The surface covered by this minibinder lay along the edge of a β-sheet in an anti-sigma factor from Gordonia, taking in part of the sheet's face, the end of an adjoining helix and the C-terminal tail. All structures and binding outcomes described here were computational estimates, and none was measured.

The target sequence, possibly a single domain of the protein: MDVITEAAAAPVKLSVIAGADRLPIVRSVVERTLFIDDWSVDDVADVKLGVDEICSQLIAAAEPGSSIAVSIAAGPAGVTVQIDGWPDSAFAFDTAGFGWRVVETVTDAQTVAYVETGGGRQVVVRVAKSRTP

The 81-residue starting binder: NFYFYFYPPEVKKKIEVSKKALEEKGYTIEEADKGGIIAKNGDLNVKIDFEKYTPEQLEEIFELLKNFDEDEIFKAIIKPN

The two are predicted to dock like this:
């Protein structure tokens, strides 16, 4: 019958060179994506902080010339962000470390996958946060 | 507060059975600060604040966790009551 009401908005996606000077672009896209849907300042700050921390760690370990890819799927009740990075093959998040504890504090769910690729490693992080009513 | 609003006995029992089932699947279950749990299994971490969800939503989340259906887990977590 009618499927218009269930169509999810396409995720907002961006890719930047893995460099700290590109983090402001990532933060701006997260911010605008959520504010355009009237998310609260506090929820936007939480998502930005989590995304910023993950991207910072991936950038610090990034293989030269690699990118960070970010996909933001926001809906009425919450948001899921996927972040792909291509760090050196020894990289792993320290889930007991302060930075990862920040991510755990500001988001509701997190997954990390490490995918071996020929001569390197792809890291796929997903975080989810419920929208505060 | 949590102690003034007892869960019905059958809901409490279902929650405890589900926690045990998750531990058998390899999850570490931690208590959350405000009532609820944090389920951790390898590289997956999920906070379940019991106040956010109906009993039916909690059952759904526990079943999805047992099946390691990450996409559906994330959807269920961000759709509170």
């Amino acid at each position: 019958m009618d499927v218009i009401t269930e169509a999810a908005a396409a995720p907002v996606k961006l890719s930047v060179i893995a460099g700290a000077d590109r983090l402001p672009i990532v933060r701006s896209v997260v911010e605008r994506t959520l504010f355009i849907d009237d998310w609260s300042v506090d929820d936007v700050a939480d998502v930005k902080l989590g995304v910023d921390e993950i991207c910072s760690q991936l950038i610090a370990a990034a293989e030269p010339g690699s990118s960070i890819a970010v996909s933001i799927a926001a809906g009425p009740a919450g948001v899921t962000v996927q972040i792909d990075g291509w760090p050196d093959s020894a990289f792993a998040f320290d889930t007991a470390g302060f930075g990862w504890r920040v991510v755990e504090t500001v988001t509701d769910a997190q997954t990390v996958a490490y995918v071996e690729t020929g001569g390197g490693r792809q890291v796929v992080v997903r975080v989810a946060k419920s929208r505060t009513p | 507060n949590f102690y003034f609003y007892f869960y019905p006995p059958e809901v409490k029992k279902k929650i405890e059975v589900s926690k045990k089932a998750l531990e058998e699947k390899g999850y570490t279950i931690e208590e959350a600060d405000k009532g609820g749990i944090i389920a951790k299994n390898g590289d997956l971490n999920v906070k379940i604040d019991f106040e956010k969800y109906t009993p039916e939503q909690l059952e759904e989340i526990f079943e999805l966790l047992k099946n390691f259906d990450e996409d559906e887990i994330f959807k269920a977590i961000i759709k509170p009551n």

The binder's third strand and the loop before it paired with the sheet edge, Asp43, Asn45 and Lys47 making backbone hydrogen bonds to target Val112, Gln110 and Asp108, respectively. Its fourth helix laid Phe74 and Ile78 on the sheet face and offered Glu70 and Asp71 to target Arg126. Each round made changes to the best binder so far, the parent, and was judged against it.

The first round changed leucine 44 to phenylalanine and phenylalanine 74 to methionine, and the variant ranked lower. Binder Phe74 had spread across target Thr80, Ala109 to Thr111 and Arg126 to Ala128. Methionine kept much of that patch but missed Thr80 and Val127. The new Phe44 only grazed target Thr111, where leucine had packed, so either change could have loosened the fit.

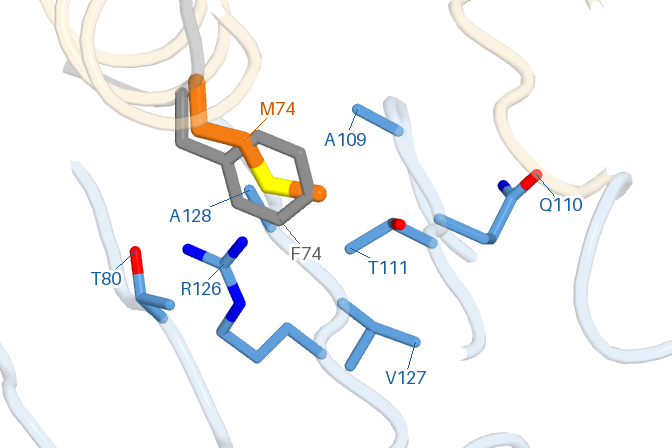
Phenylalanine 74 to methionine, with the old side chain gray, the new one orange and target residues, including Thr80, Thr111 and Arg126, blue. Each close-up shows one of several predicted models, with close polar atoms joined by dashes; the text goes by what most predictions agree on, which may be fewer bonds.

Changing phenylalanine 74 to valine and lysine 79 to asparagine gave a far poorer predicted binder, with no reliable placement on the target. Binder Lys79 had merely brushed target Ala77, so suspicion fell mainly on the valine, which is short, β-branched and ill suited to a helix.

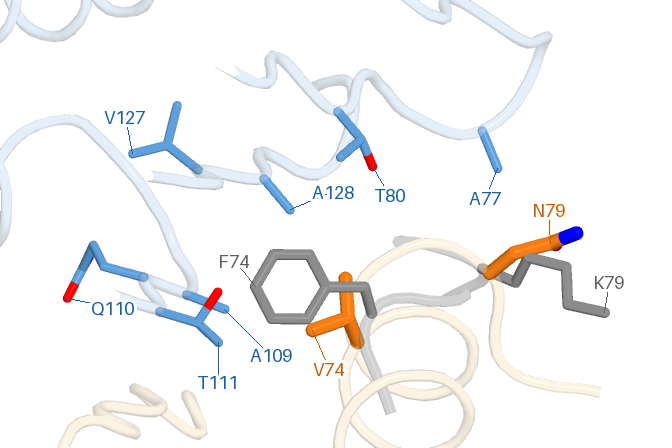
Phenylalanine 74 to valine and lysine 79 to asparagine, near target Ala77, Thr111 and Ala128.

Leucine 64 to alanine with isoleucine 78 to valine was predicted to be beneficial, and both were carried forward. Binder position 64 had no steady contact before or after. The valine kept target Gly78 but gave up isoleucine's packing against Ala128, Lys129 and Ser130. Elsewhere, binder Val46 settled against target Ala109, while binder Asn45 lost its hydrogen bond to target Glu104. These contacts offered no clear explanation for the gain.

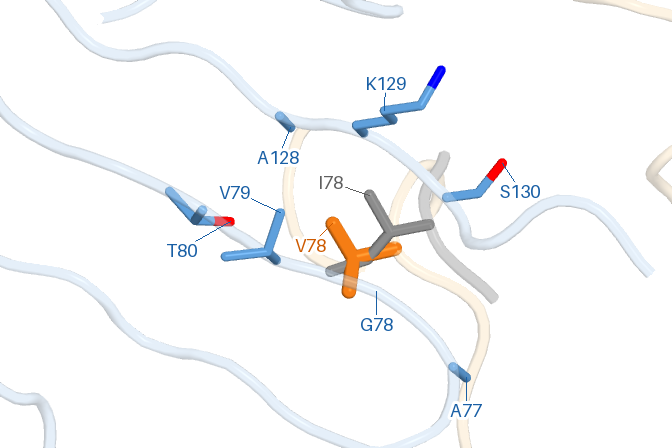
Isoleucine 78 to valine, beside target Gly78, Ala128 and Ser130.

Next came aspartate 43 to alanine and isoleucine 77 to serine, which ranked far lower and left the binding mode uncertain. In the parent, Asp43 rested on target Val112 and made a backbone bond that alanine could in principle keep. Binder Ile77 only skimmed the target around Ala109 and Ser130, but its hydrophobic bulk may have helped position the fourth helix.

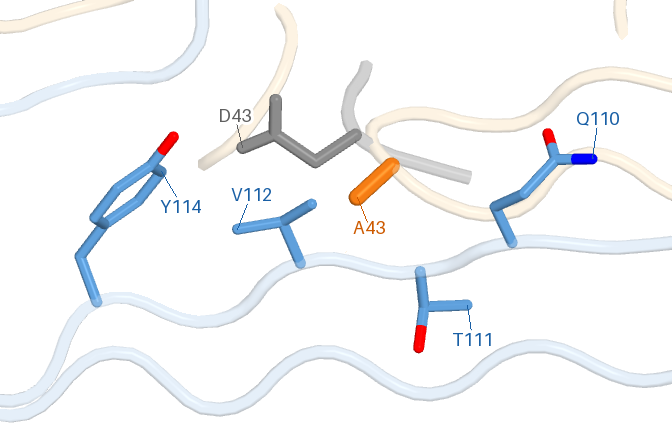
Aspartate 43 to alanine, overlaid on the parent's pose near target Val112 and Tyr114.

Lysine 47 to isoleucine, paired with isoleucine 77 to threonine, was expected to reduce affinity sharply, and no convincing complex emerged. Binder Lys47 had hydrogen-bonded to the backbone of target Glu104 and Thr105, at a helix end where exposed carbonyls welcome a positive charge. Isoleucine cannot do that, although the second polar substitution at binder position 77 could equally have been responsible.

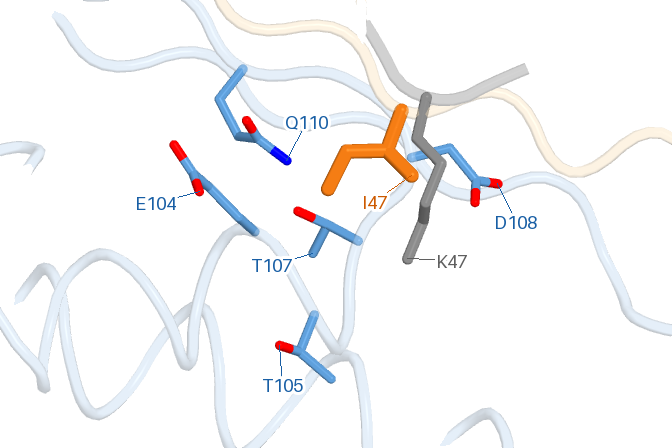
Lysine 47 to isoleucine, overlaid on the parent's pose by target Glu104, Thr105 and Asp108.

With asparagine 45 to leucine and asparagine 81 to leucine, the design ranked far below the parent. Binder Leu45 kept the backbone pairing with target Gln110 and still lay against Glu104, but the amide's additional hydrogen bond and packing with Gln110 were gone. Since binder residue 81 made no lasting contact in either form, losing that polar fit seemed the likelier cause.

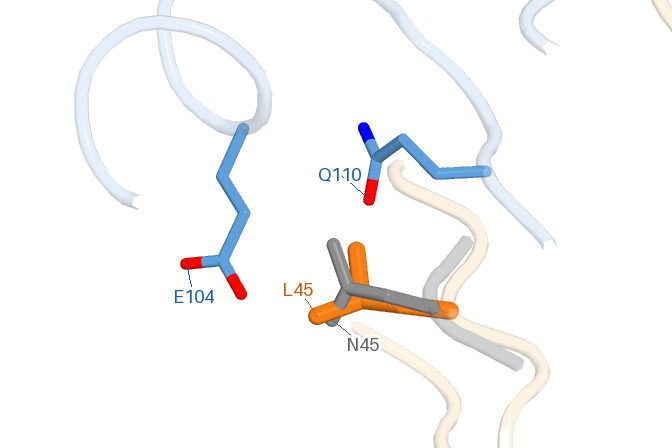
Asparagine 45 to leucine, with target Glu104 and Gln110.

The combination of phenylalanine 74 to glutamate and lysine 79 to arginine was predicted to be strongly deleterious, and the binder could not be placed with confidence. Arginine preserved the charge at a peripheral site near target Ala77. Glutamate, however, put a carboxylate where the ring had covered target Ala109, Val127 and Ala128, and burying it probably cost more than nearby Arg126 could repay.

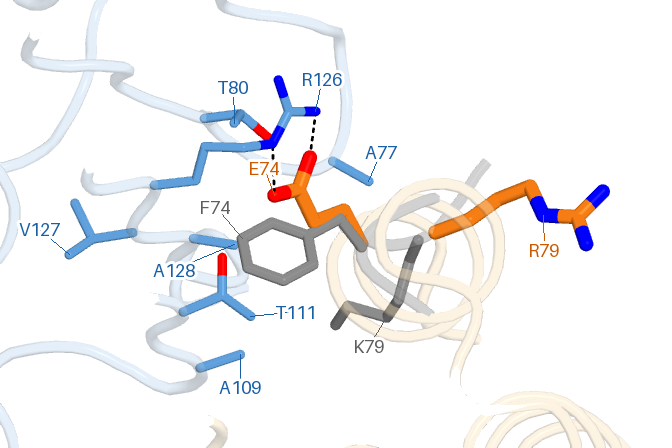
Phenylalanine 74 to glutamate and lysine 79 to arginine, near target Ala77, Ala109 and Arg126.

Valine 46 to arginine and phenylalanine 74 to methionine made a much poorer predicted binder, again without a trustworthy pose. Methionine had been compatible with docking in the first round, which pointed toward the arginine. Binder Val46 had sat against target Ala109, a small nonpolar spot unlikely to accommodate a long, charged side chain.

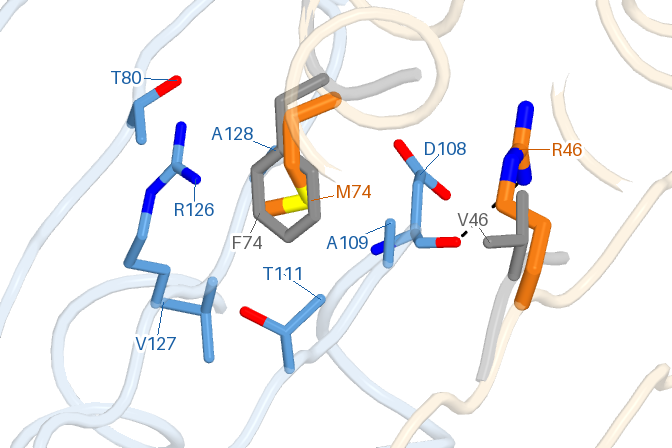
Valine 46 to arginine and phenylalanine 74 to methionine, near target Asp108, Ala109 and Thr111.

When aspartate 43 to leucine was combined with lysine 52 to arginine, the design ranked higher and became the parent. Binder Leu43 retained the backbone bond and packing with target Val112 and extended to Tyr114, a natural partner for an aliphatic side chain. Binder Arg52 gave up lysine's salt bridge to target Asp108, but escaped the like charge of Lys129, kept the bond to Ser130 and reached the backbone of Arg131. Either change could have supplied the gain.

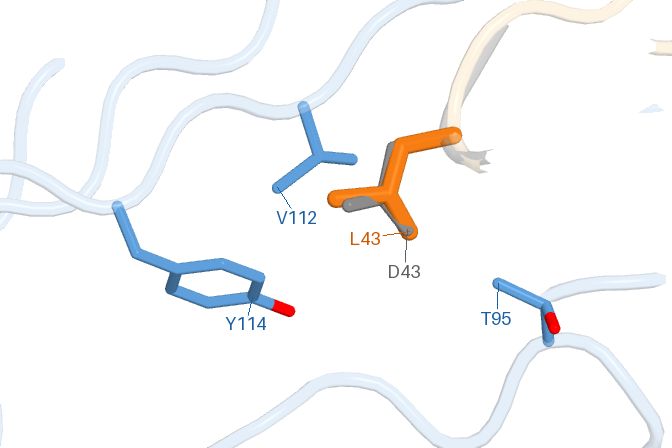
Aspartate 43 to leucine, with target Thr95, Val112 and Tyr114.

Leucine 44 to threonine and valine 78 to glutamate were expected to reduce affinity greatly. Binder Thr44 packed more closely on target Thr111, and Glu78 traded valine's contact with target Gly78 for a hydrogen bond to Thr80. Meanwhile binder Phe74 and Pro80 lost their packing with target Gln110 and Ser130, respectively. The new bond apparently could not offset making two hydrophobic positions polar.

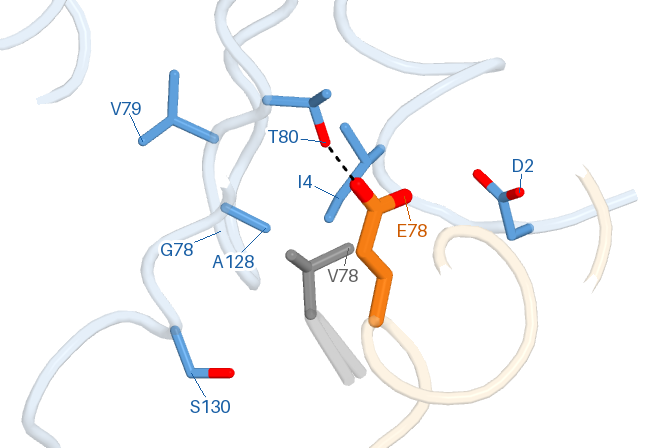
Valine 78 to glutamate, near target Gly78, Thr80 and Ala128.

A round of leucine 43 to glycine and glutamate 70 to aspartate ranked lower. Glycine held the backbone bond to target Val112 but had no side chain to lay on it or on Tyr114. Binder Glu70 had made a hydrogen bond to target Thr111 and a salt bridge to Arg126; aspartate, one methylene shorter, scarcely reached either. Both losses plausibly contributed.

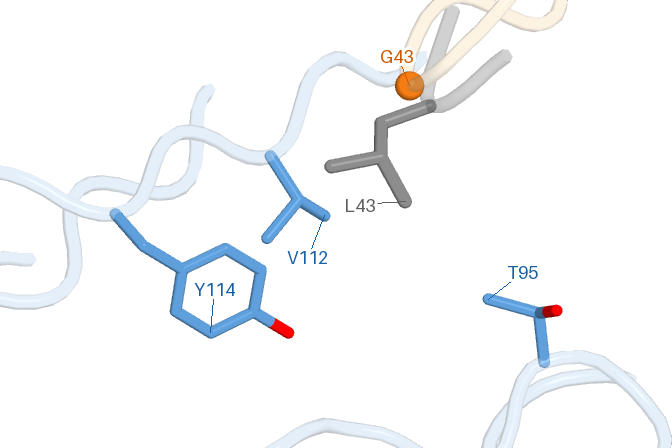
Leucine 43 to glycine, with target Thr95, Val112 and Tyr114.

Leucine 44 to phenylalanine, this time with phenylalanine 74 to histidine, was predicted to be deleterious. Histidine covered much the same patch and hydrogen-bonded to target Thr111, which also packed against binder Phe44 but lost its bond to binder Glu70. A polar ring may have been costly to bury, though Phe44 had now appeared in two lower-ranked designs.

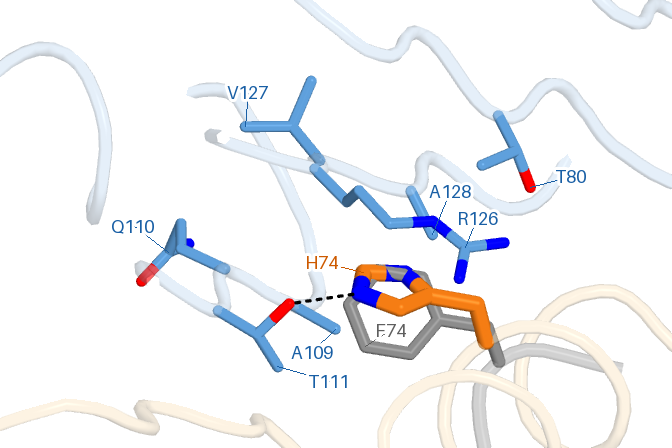
Phenylalanine 74 to histidine, among target Thr80, Thr111 and Arg126.

Changing arginine 52 to isoleucine and proline 80 to valine produced a poorer predicted binder. Isoleucine leaned on target Pro133 but could not replace arginine's hydrogen bonds to Ser130 and Arg131. Valine only brushed target Ala77, whereas proline had packed against both Ala77 and Ser130. The backbone bond between binder Leu43 and target Val112 also disappeared, suggesting a shift across the interface.

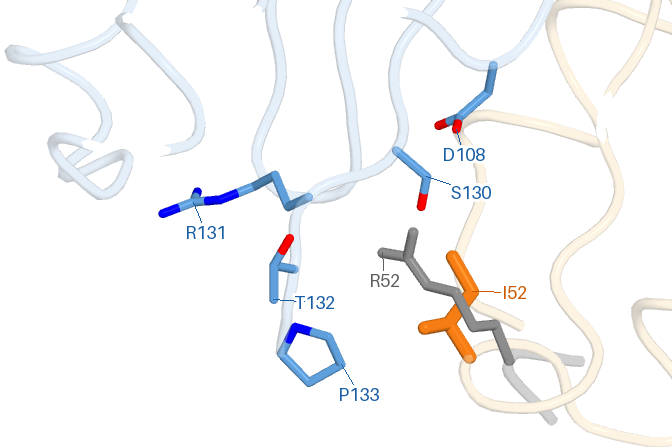
Arginine 52 to isoleucine, beside target Ser130, Arg131 and Pro133.

Leucine 44 to tyrosine with glutamate 70 to serine was predicted to be neutral, and the parent stayed. Tyrosine packed against target Thr111, and serine hydrogen-bonded to both Thr111 and Arg126. The salt bridges from binder positions 70 and 71 were lost, but new bonds, including one from binder Asn45 to target Glu104, may have compensated.

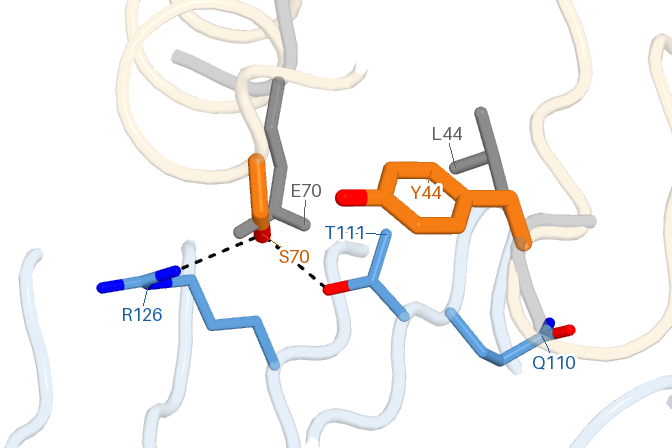
Glutamate 70 to serine and leucine 44 to tyrosine, with target Gln110, Thr111 and Arg126.

After the changes of aspartate 71 to leucine and proline 80 to serine, the design ranked lower. Leucine forfeited the salt bridge to target Arg126 and found no stable contact in return. Serine hydrogen-bonded to target Ser130 in place of proline's packing there and on Ala77. The lost charge pair or a more flexible binder tail could each account for the drop.

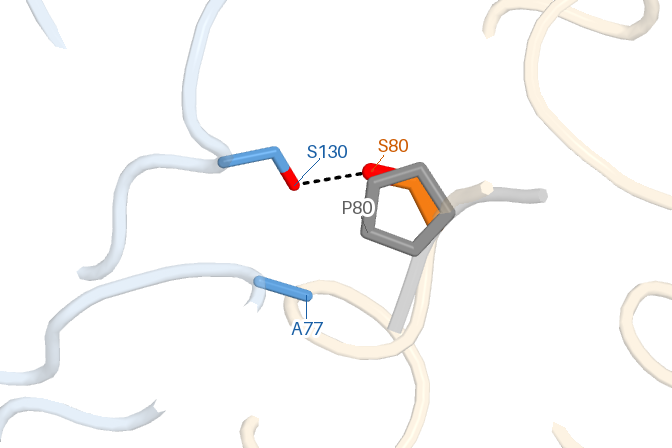
Proline 80 to serine, with target Ala77 and Ser130.

Isoleucine 37 to leucine and phenylalanine 74 to leucine were together expected to enhance affinity, and this design became the parent. Binder residue 37, in the second strand, had no steady target contact in either form, and Leu74 retained only target Arg126 from the ring's broad footprint. However, binder Val78 gained a backbone hydrogen bond with target Gly78 and packing against Ala128. The helix may have seated differently, through either change.

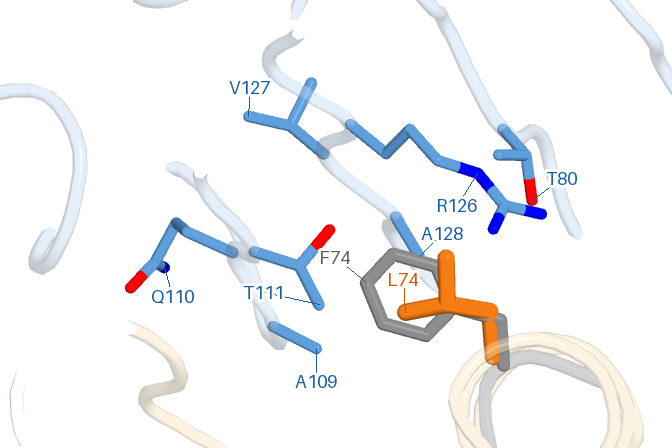
Phenylalanine 74 to leucine, near target Thr111, Arg126 and Ala128.

Aspartate 71 to glutamate with isoleucine 77 to asparagine ranked far lower and yielded no dependable pose. Glutamate preserved the charge that had paired with target Arg126, making asparagine the stronger suspect. Binder Ile77 touched the target only lightly, yet every polar replacement had coincided with an uncertain complex. That suggested a structural role, although it was never changed alone.

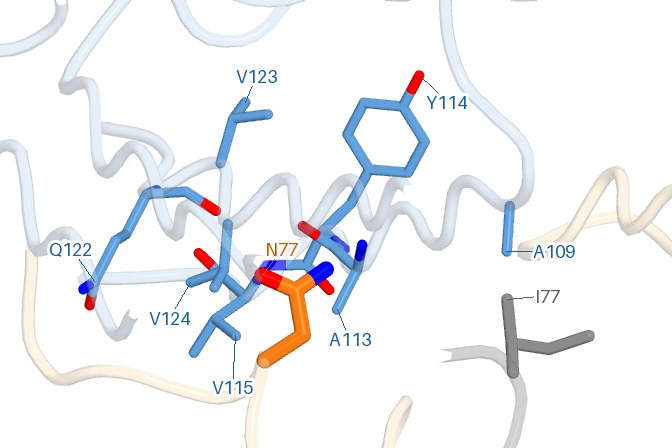
Isoleucine 77 to asparagine, overlaid on the parent's pose, with target Ala109, Tyr114 and Val124 among the residues drawn.

Alanine 32 to leucine, together with the reversal of leucine 74 to phenylalanine, ranked about level with the parent and was not kept. Binder residue 32 stayed out of the interface. The ring regained its broad patch, while binder Asn45 and Lys47 lost contacts with target Glu104. Both residues thus seemed acceptable at position 74, which cautioned against crediting the earlier gain to Leu74 alone.

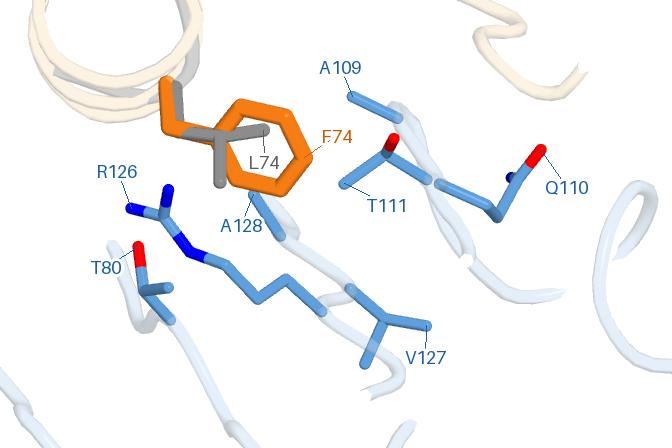
Leucine 74 to phenylalanine, among target Ala109, Thr111, Arg126 and Ala128.

Glutamate 31 to aspartate and arginine 52 to lysine gave a poorer predicted binder. Lysine recovered the salt bridge to target Asp108 and kept the bond to Ser130, but no longer reached the Arg131 backbone or Pro133; binder Pro80 also slipped off target Ser130. With binder residue 31 outside the interface, the result suggested that arginine's reach mattered beyond its charge.

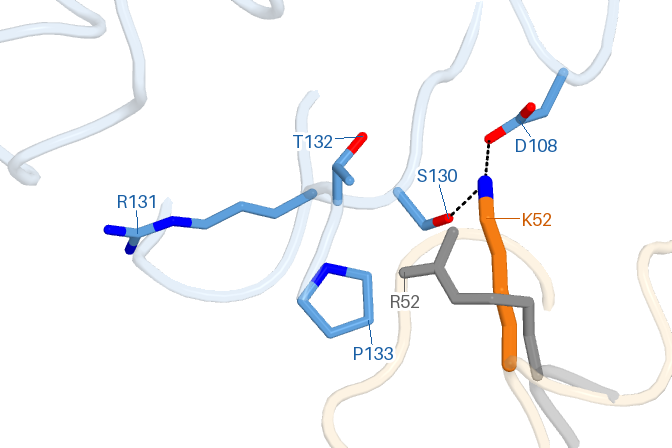
Arginine 52 to lysine, with target Asp108, Ser130, Arg131 and Pro133.

The best design overall came from the sixteenth round and ranked far higher than the start, with a confidently predicted interface. It carried isoleucine 37 to leucine, aspartate 43 to leucine, lysine 52 to arginine, leucine 64 to alanine, phenylalanine 74 to leucine and isoleucine 78 to valine.

Its sequence: NFYFYFYPPEVKKKIEVSKKALEEKGYTIEEADKGGLIAKNGLLNVKIDFERYTPEQLEEIFEALKNFDEDEILKAIVKPN

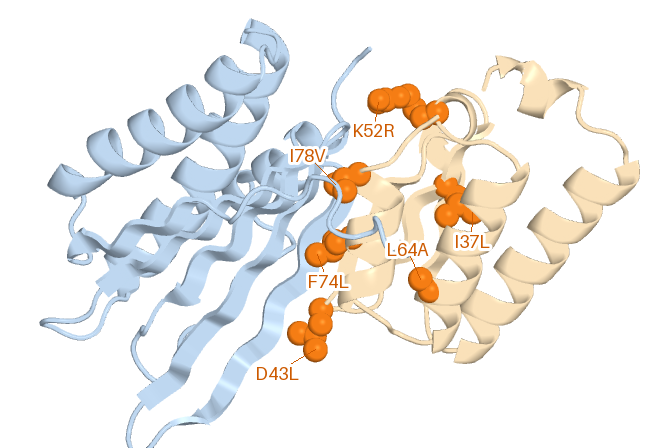
The whole final complex, with the target pale blue, the binder pale orange and side chains that differ from the start as orange spheres.

Because changes came in pairs, preferences at single positions remained inferences. The predictions favored a binder strand paired with target Asp108, Gln110 and Val112. Along that stretch they preferred leucine at 43 to cover target Val112 and Tyr114, asparagine at 45 to bond with target Gln110, a compact hydrophobe at 46 against target Ala109, and lysine at 47 for the end of the target helix. Leucine served at binder position 44, where tyrosine also appeared tolerable.

Over the sheet face, they favored leucine or phenylalanine at binder position 74, isoleucine at 77 and valine at 78, with glutamate or possibly serine at 70 bonding to target Thr111 and Arg126, and aspartate alongside at 71. Binder Arg52 and Pro80 suited the region around target Ser130. The predictions argued against charges at binder positions 46, 74 and 78, valine at 74, polar residues at 77, and hydrophobes in place of the polar contacts at 45, 47, 52 and 71.